Interviewer: The target is a Tubby C-terminal domain-containing protein from Bacillales.

Target sequence: MQKYTYSPPKVKDSTKLIDVIDEQGNVKCKFKRTYKNLLVRLINYWRSFDWYAQIDVYSNDGELVYQCKKTTKWVGHPYYQVFNCKTNEVFRVTYKTWQKIVPEFLITSQSNEFTMKKEVMDWVRFYHQGKEVARWKMKTTEWFKTYLEIEEGCPIQDPEFFICLFQCIFYVGD

Starting minibinder: GLISESARPLKIYYRQSRYMAIDYMGELYAQNPNLLDEVLEYLKEERDEKSLIDFVEKYKDAIKRIVDRMNQ

Predicted starting complex, target first:
Amino acid sequence: MQKYTYSPPKVKDSTKLIDVIDEQGNVKCKFKRTYKNLLVRLINYWRSFDWYAQIDVYSNDGELVYQCKKTTKWVGHPYYQVFNCKTNEVFRVTYKTWQKIVPEFLITSQSNEFTMKKEVMDWVRFYHQGKEVARWKMKTTEWFKTYLEIEEGCPIQDPEFFICLFQCIFYVGD
Amino acid sequence: GLISESARPLKIYYRQSRYMAIDYMGELYAQNPNLLDEVLEYLKEERDEKSLIDFVEKYKDAIKRIVDRMNQ
């Protein structure tokens, strides 16, 4: 099992680079919120909600390795895409539920299908073939210090995938 | 008082993330079954941000039902 922690920025709009820490206290990777351009930033500001959201994850060498991007639609729920910047594999993330209090998501790519679910006061749980293979949580009592755990049986062993996915959807959110 | 001290983190969390706020509302209700309603009434009496009041009203009953099921 892989375990990671990080402290997100205190303001969700921050573009500050955040270190992701492994069990040995070493930096595994770094992430930040990124805006496509100045016009997108102004539109988000004027609309008073997040029409656009993007989380970029970097290796310690500064190489961009994963991204998650939000796409807002005219009708219905937004969807998200996760990009593996090394392989160009793309994961599409869509809502399975209409309601947003305990949301469920379908995640698909060419090679894989996953689901994930956020419960109230509980972990976000990530499933493959009905088995929980990863989980993510913000602790309110620690100013949202964040914990990520990845099972050895998970088809995806890249913490960078999970960080951009969970941070974009559940920290930036709606 | 206890109610005003409980309301302050809710206001902060609401501005950060809906999921932070929802989890905190669940914690308030789990602590004391009346506390979430009392915080809502406090926010109304103080004429706090309408968007926050509307958010709490929108989700409070669903949060209570979910927390009640967790305790069964």

Designer: Every structure and effect on binding here is computed, not measured.

Interviewer: Does D23V/E27D/Y59M favour or disfavour predicted binding? The binder's D23 pairs with target K118 and hydrogen-bonds to the backbone of M121; its E27 touches target M121 and T140, and its Y59 rests on target I101.

Designer: It strongly disfavours predicted binding, leaving no reliable pose. Valine cannot form the salt bridge, a plausible cause among three simultaneous changes.

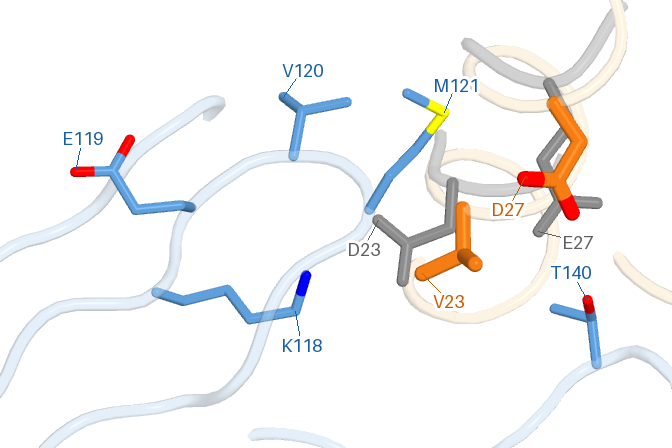
D23V/E27D on the template's pose near target K118, M121 and T140, with old side chains gray, new ones orange and target residues blue. Throughout, dashed lines are the polar contacts of just the one model drawn; the text goes by what most predictions agree on, which may be fewer bonds.

Interviewer: Does G26V/Y59L weaken or strengthen the grip? G26 grazes target M121, and Y59 is again replaced at target I101.

Designer: The predicted grip weakens greatly, with no dependable placement. Valine may crowd a space that suits glycine, though leucine could contribute.

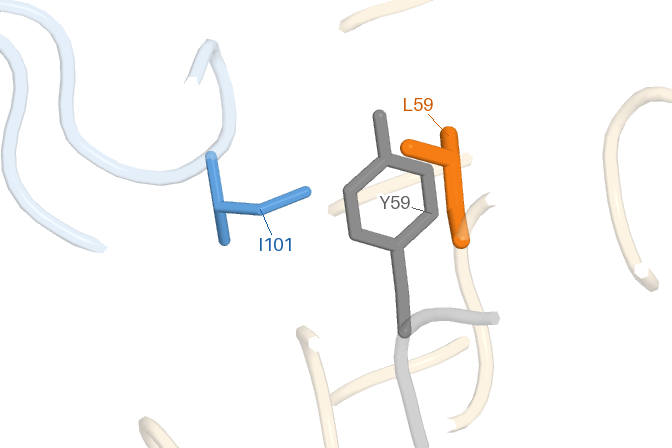
Y59L beside target I101.

Interviewer: Verdict on I12K/E27Y? I12 leans on target W143, and E27 hydrogen-bonds to target T140.

Designer: Neutral, by prediction. The lysine only brushes target K10 and W143, while the tyrosine packs against target T141. Neither original side chain seems essential.

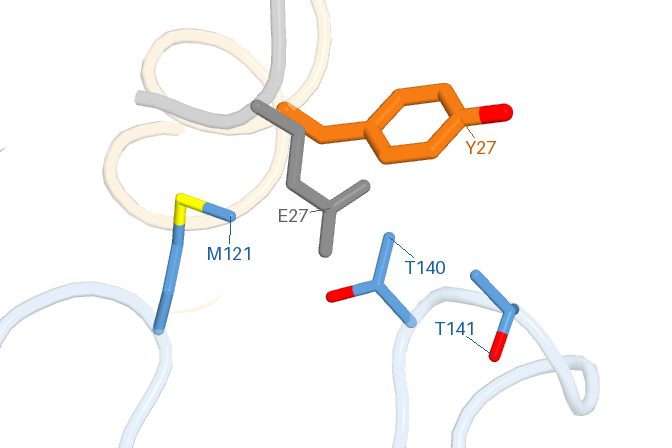
E27Y near target M121, T140 and T141.

Interviewer: Does R15A/R18M/I22A hurt? R15 skims target K12, R18 lies against the like-charged target K100, and I22 packs on target I101 and V120.

Designer: Yes, predicted binding suffers badly, and no convincing complex forms. Alanine probably leaves that hydrophobic patch uncovered, outweighing any relief of charge repulsion.

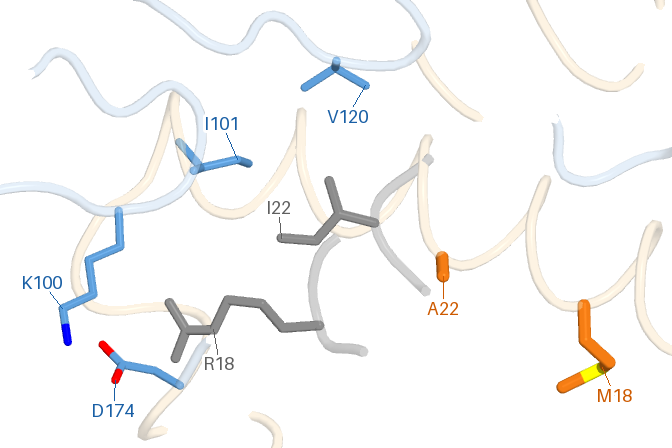
I22A/R18M on the template's pose near target K100, I101 and V120.

Interviewer: How does R18W/Y19D/I63V compare with the template? R18 neighbours target K100, Y19 lies across target P103, K118 and F170, and I63 meets target I101.

Designer: It is predicted to bind far more weakly, without a settled pose. Trading a ring for a short, charged side chain beside proline and phenylalanine is one likely cost.

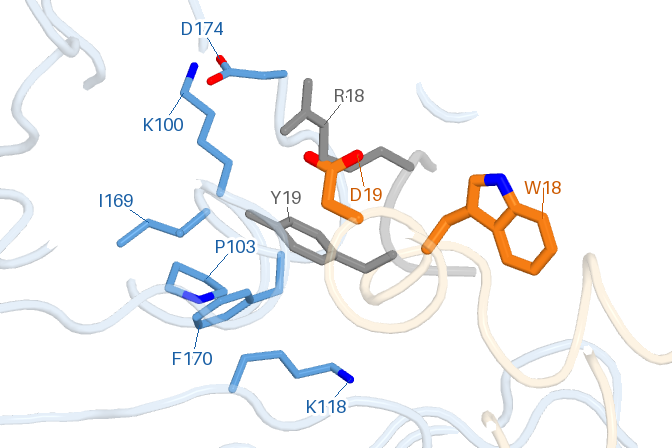
R18W/Y19D on the template's pose near target K100, P103, K118 and F170.

Interviewer: Is binding lower or higher after Y13L/D23E/E27H? Y13 touches target F144 and the backbone of T140, D23 pairs with target K118, and E27 contacts target M121 and T140.

Designer: Essentially the same in the prediction. Leucine packs on target W143 and F144, and histidine on T140. Glutamate preserves both the salt bridge and the hydrogen bond to target M121, suggesting either acid serves.

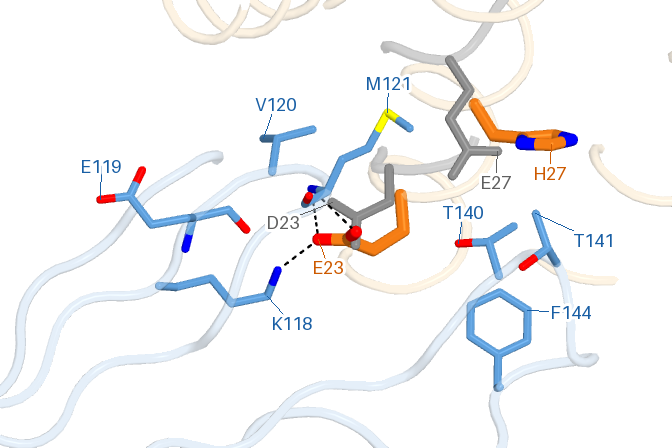
D23E/E27H near target K118, M121 and T140.

Interviewer: Does Y13T/R18M/I22W favour binding? These residues sit against target F144, K100 and the I101/V120 patch, respectively.

Designer: It heavily disfavours modelled binding; no trustworthy pose emerges. Threonine may cover too little of target F144, and tryptophan may be too bulky for the patch.

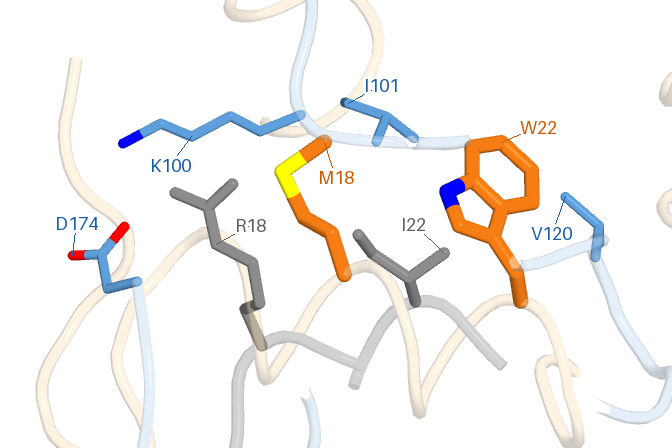
I22W/R18M near target K100, I101 and V120.

Interviewer: What does R15H/E27R/A62V do to the grip? R15 and A62 just reach target K12 and I101, respectively, while E27 touches target M121 and T140.

Designer: It weakens the predicted grip. Yet histidine and arginine keep the old contacts, and valine now packs on target I101, so the contacts don't explain the decline.

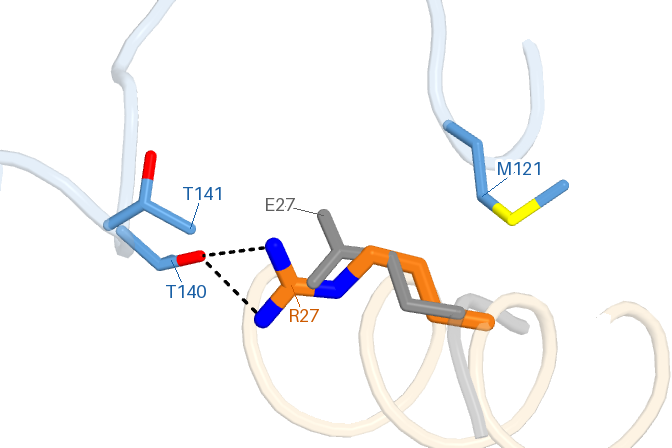
E27R near target M121, T140 and T141.

Interviewer: Your verdict on R15A/Q16P/D23G? R15 grazes target K12, Q16 hydrogen-bonds to the backbone of target K10 and K12, and D23 pairs with target K118.

Designer: Very detrimental in the model, with no credible docking. Both polar anchors are removed, and proline and glycine may also destabilize their helices.

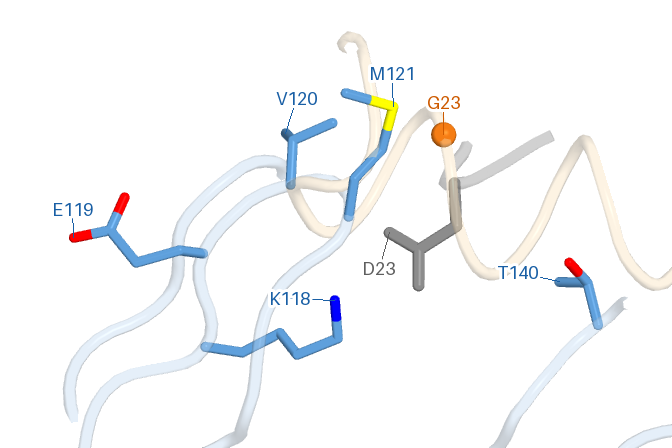
D23G on the template's pose near target K118 and M121.

Interviewer: Would Y13V/R18Q/I63F hurt binding? The original residues contact target T140 and F144, K100, and I101, respectively.

Designer: Yes, predicted binding drops sharply and the placement becomes uncertain. Valine, like threonine, is short and branched near the backbone, so it may fill position 13 less well than leucine. The other mutations could share the blame.

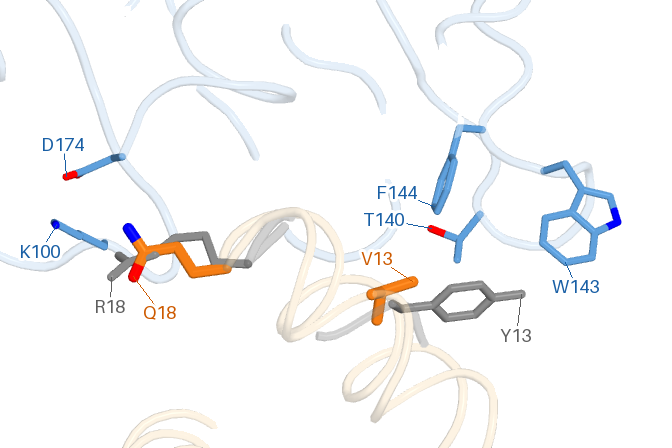
Y13V/R18Q near target K100, T140 and F144.

Interviewer: How does P9I/A30N/D48I bind relative to the template? None of these residues has a lasting target contact.

Designer: More tightly, according to the prediction, so it becomes the template. The new side chains make no lasting contact either, but binder Y13, Y59 and V67 gain packing on target T140, K100 and M121, respectively. The effect seems indirect, perhaps through a steadier first helix without proline.

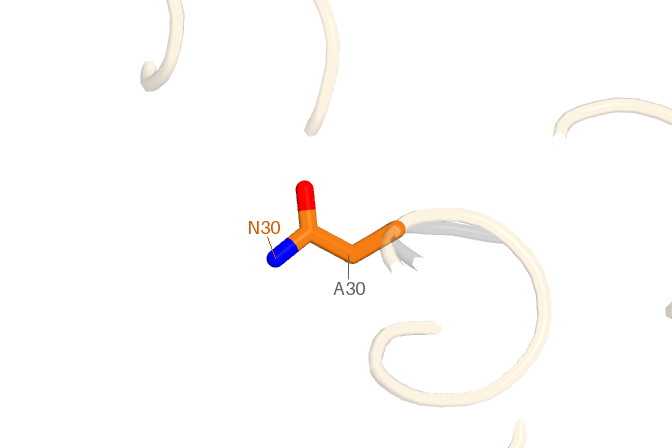
A30N, with no target residue close enough to draw.

Interviewer: Is binding lower or higher with Y19V/I63W/I66F? Y19 covers target P103, K118 and F170, I63 now just brushes target I101, and I66 meets target V120.

Designer: Much lower, as modelled. The new rings pack on target I101 and V120, but valine loses P103. Binder I22 also loses target I101, and binder S17 its hydrogen bond to target F170. The added bulk may displace existing contacts.

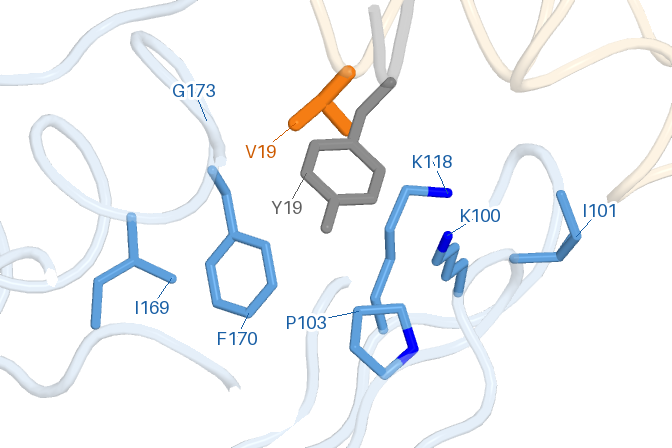
Y19V near target P103, K118 and F170.

Interviewer: Does D23S/E27R favour or disfavour binding? D23 still holds target K118 and the M121 backbone, and E27 rests on target M121.

Designer: It greatly disfavours predicted binding. Serine hydrogen-bonds to target D122 but loses both original partners, while arginine keeps M121 and adds T140. The lost salt bridge is a likely cause, though arginine featured in an earlier decline too.

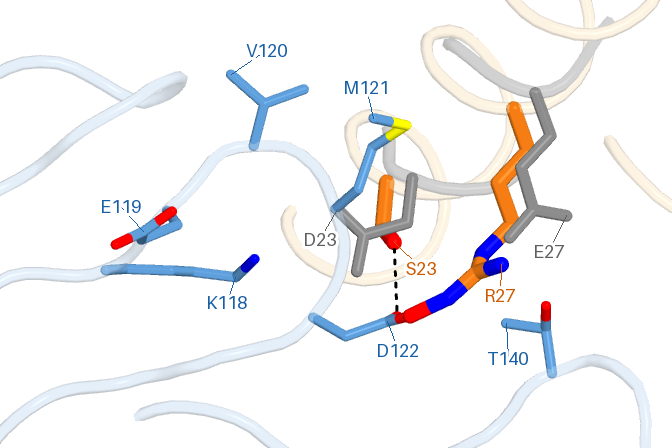
D23S/E27R near target K118, M121, D122 and T140.

Interviewer: Does R18S/M20L/M70Q loosen or tighten the grip? R18 now lacks a stable contact, M20 packs on target M138 and F144, and M70 on target M121.

Designer: It tightens the predicted grip, and all three carry forward. Serine hydrogen-bonds to target K100 and D174, leucine adds target Y171, and glutamine bonds to the backbone of target V120. A small polar residue may fit position 18 better than the larger replacements, though no mutation is isolated.

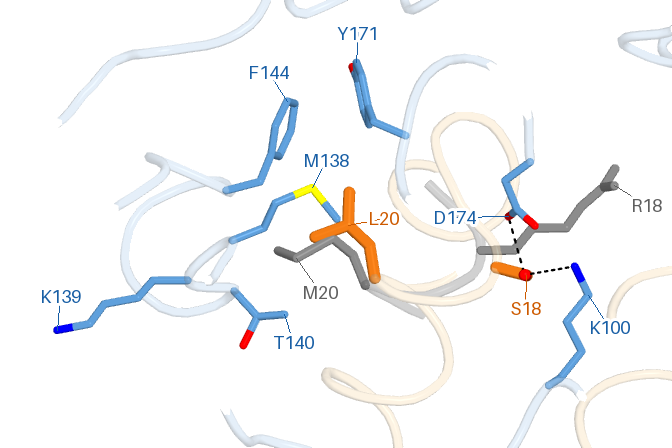
M20L/R18S near target K100, M138, F144, Y171 and D174.

Interviewer: Verdict on L20M/N30A/L43M? L20 sits among target M138, F144 and Y171, N30 now touches target M121, and L43 has no regular target partner.

Designer: Detrimental, by prediction. Methionine 20 exchanges target Y171 for T140, alanine hardly reaches target M121, and position 43 stays out of contact. Leucine may fit the aromatic pocket better, but the loss at position 30 could also matter.

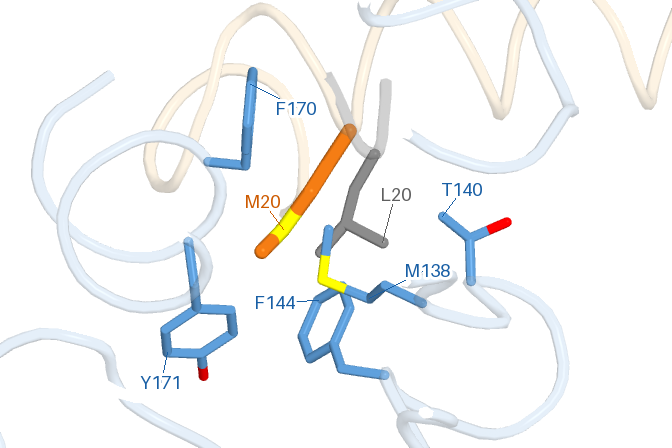
L20M near target M138, T140, F144 and Y171.

Interviewer: Is I22W/E27V/N30W harmful? I22 touches target K100, I101 and V120, while E27 and N30 flank target M121.

Designer: Yes, modelled binding suffers severely. Positions 27 and 30 keep target M121, but tryptophan 22 loses V120, and binder Y19 and Y59 lose target K100. Again, excess bulk at 22 is a plausible cause.

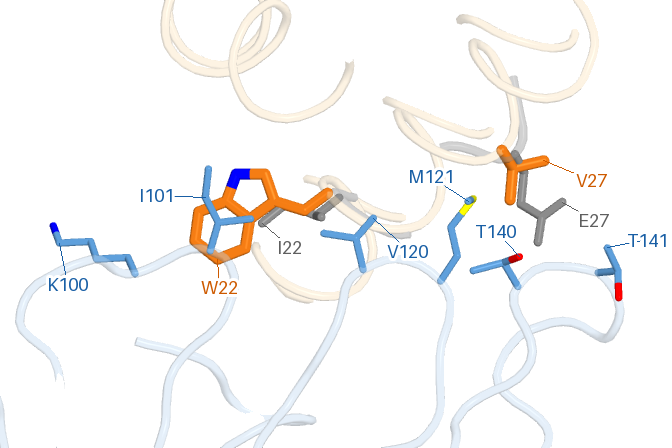
I22W/E27V near target I101, V120 and M121.

Interviewer: How does I12Y/Y19H compare? I12 leans on target W143, and Y19 spans target K100, P103, K118, F170 and D174.

Designer: It is predicted to bind more tightly and becomes the template. Tyrosine 12 packs on target K10, W143 and F144 and hydrogen-bonds to the K10 backbone. Histidine touches less, but keeps a ring against target F170, and its backbone bonds to target D174. Either mutation could supply the gain.

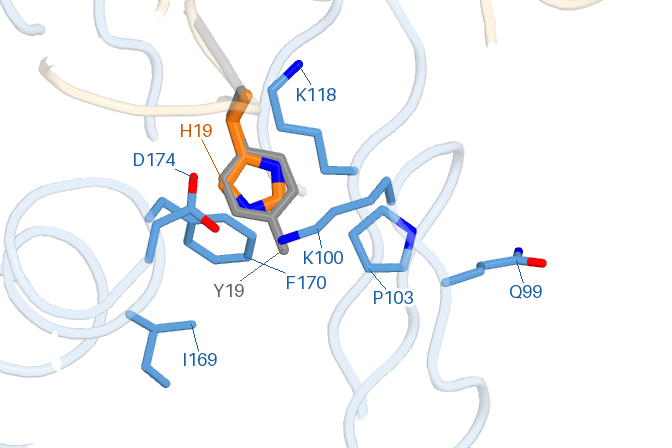
Y19H near target K100, F170 and D174.

Interviewer: Is binding lower or higher after R15E/Y59I? R15 skims target K12, and Y59 touches target K100 and I101.

Designer: Neither; the prediction is essentially unchanged, so the template stays. Glutamate still only skims target K12, and isoleucine keeps I101 while losing K100. Tyrosine appears dispensable here, hinting that the accompanying mutations mattered in the earlier losses at position 59.

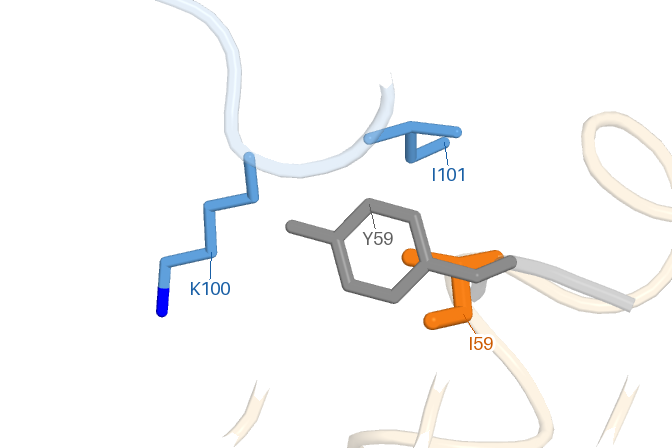
Y59I beside target K100 and I101.

Interviewer: Which design is best overall?

Designer: The one combining P9I/A30N/D48I, R18S/M20L/M70Q and I12Y/Y19H. It is predicted to bind far better than the start, with a confidently modelled interface.

Final sequence: GLISESARILKYYYRQSSHLAIDYMGELYNQNPNLLDEVLEYLKEERIEKSLIDFVEKYKDAIKRIVDRQNQ

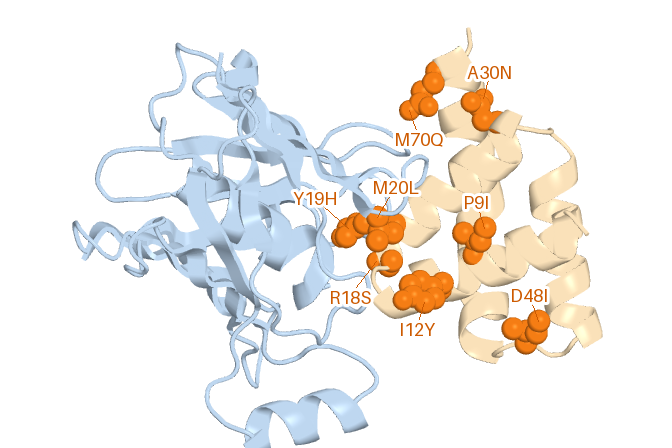
The final complex, with the target pale blue, the binder pale orange and side chains differing from the start as orange spheres.

Interviewer: What does this target want from a binder?

Designer: The predictions favour an acid at binder position 23, reaching target K118 and the M121 backbone, and isoleucine at 22, covering target I101 and V120. They favour leucine at 20 against target M138, F144 and Y171, and tyrosines at 12 and 13 against target W143 and F144, with leucine tolerated at 13.

Around target F170 and D174, they favour serines at binder positions 17 and 18 and a ring, histidine or tyrosine, at 19. Glutamines at 16 and 70 bond to the target backbone. Binder positions 15, 27 and 59 accept some variety.

The changes to avoid are removing the acid at 23, alanine or tryptophan at 22, short side chains at 13 or 19, arginine at 27 and bulky rings at 63 or 66. Because mutations always came in groups, each preference remains an inference.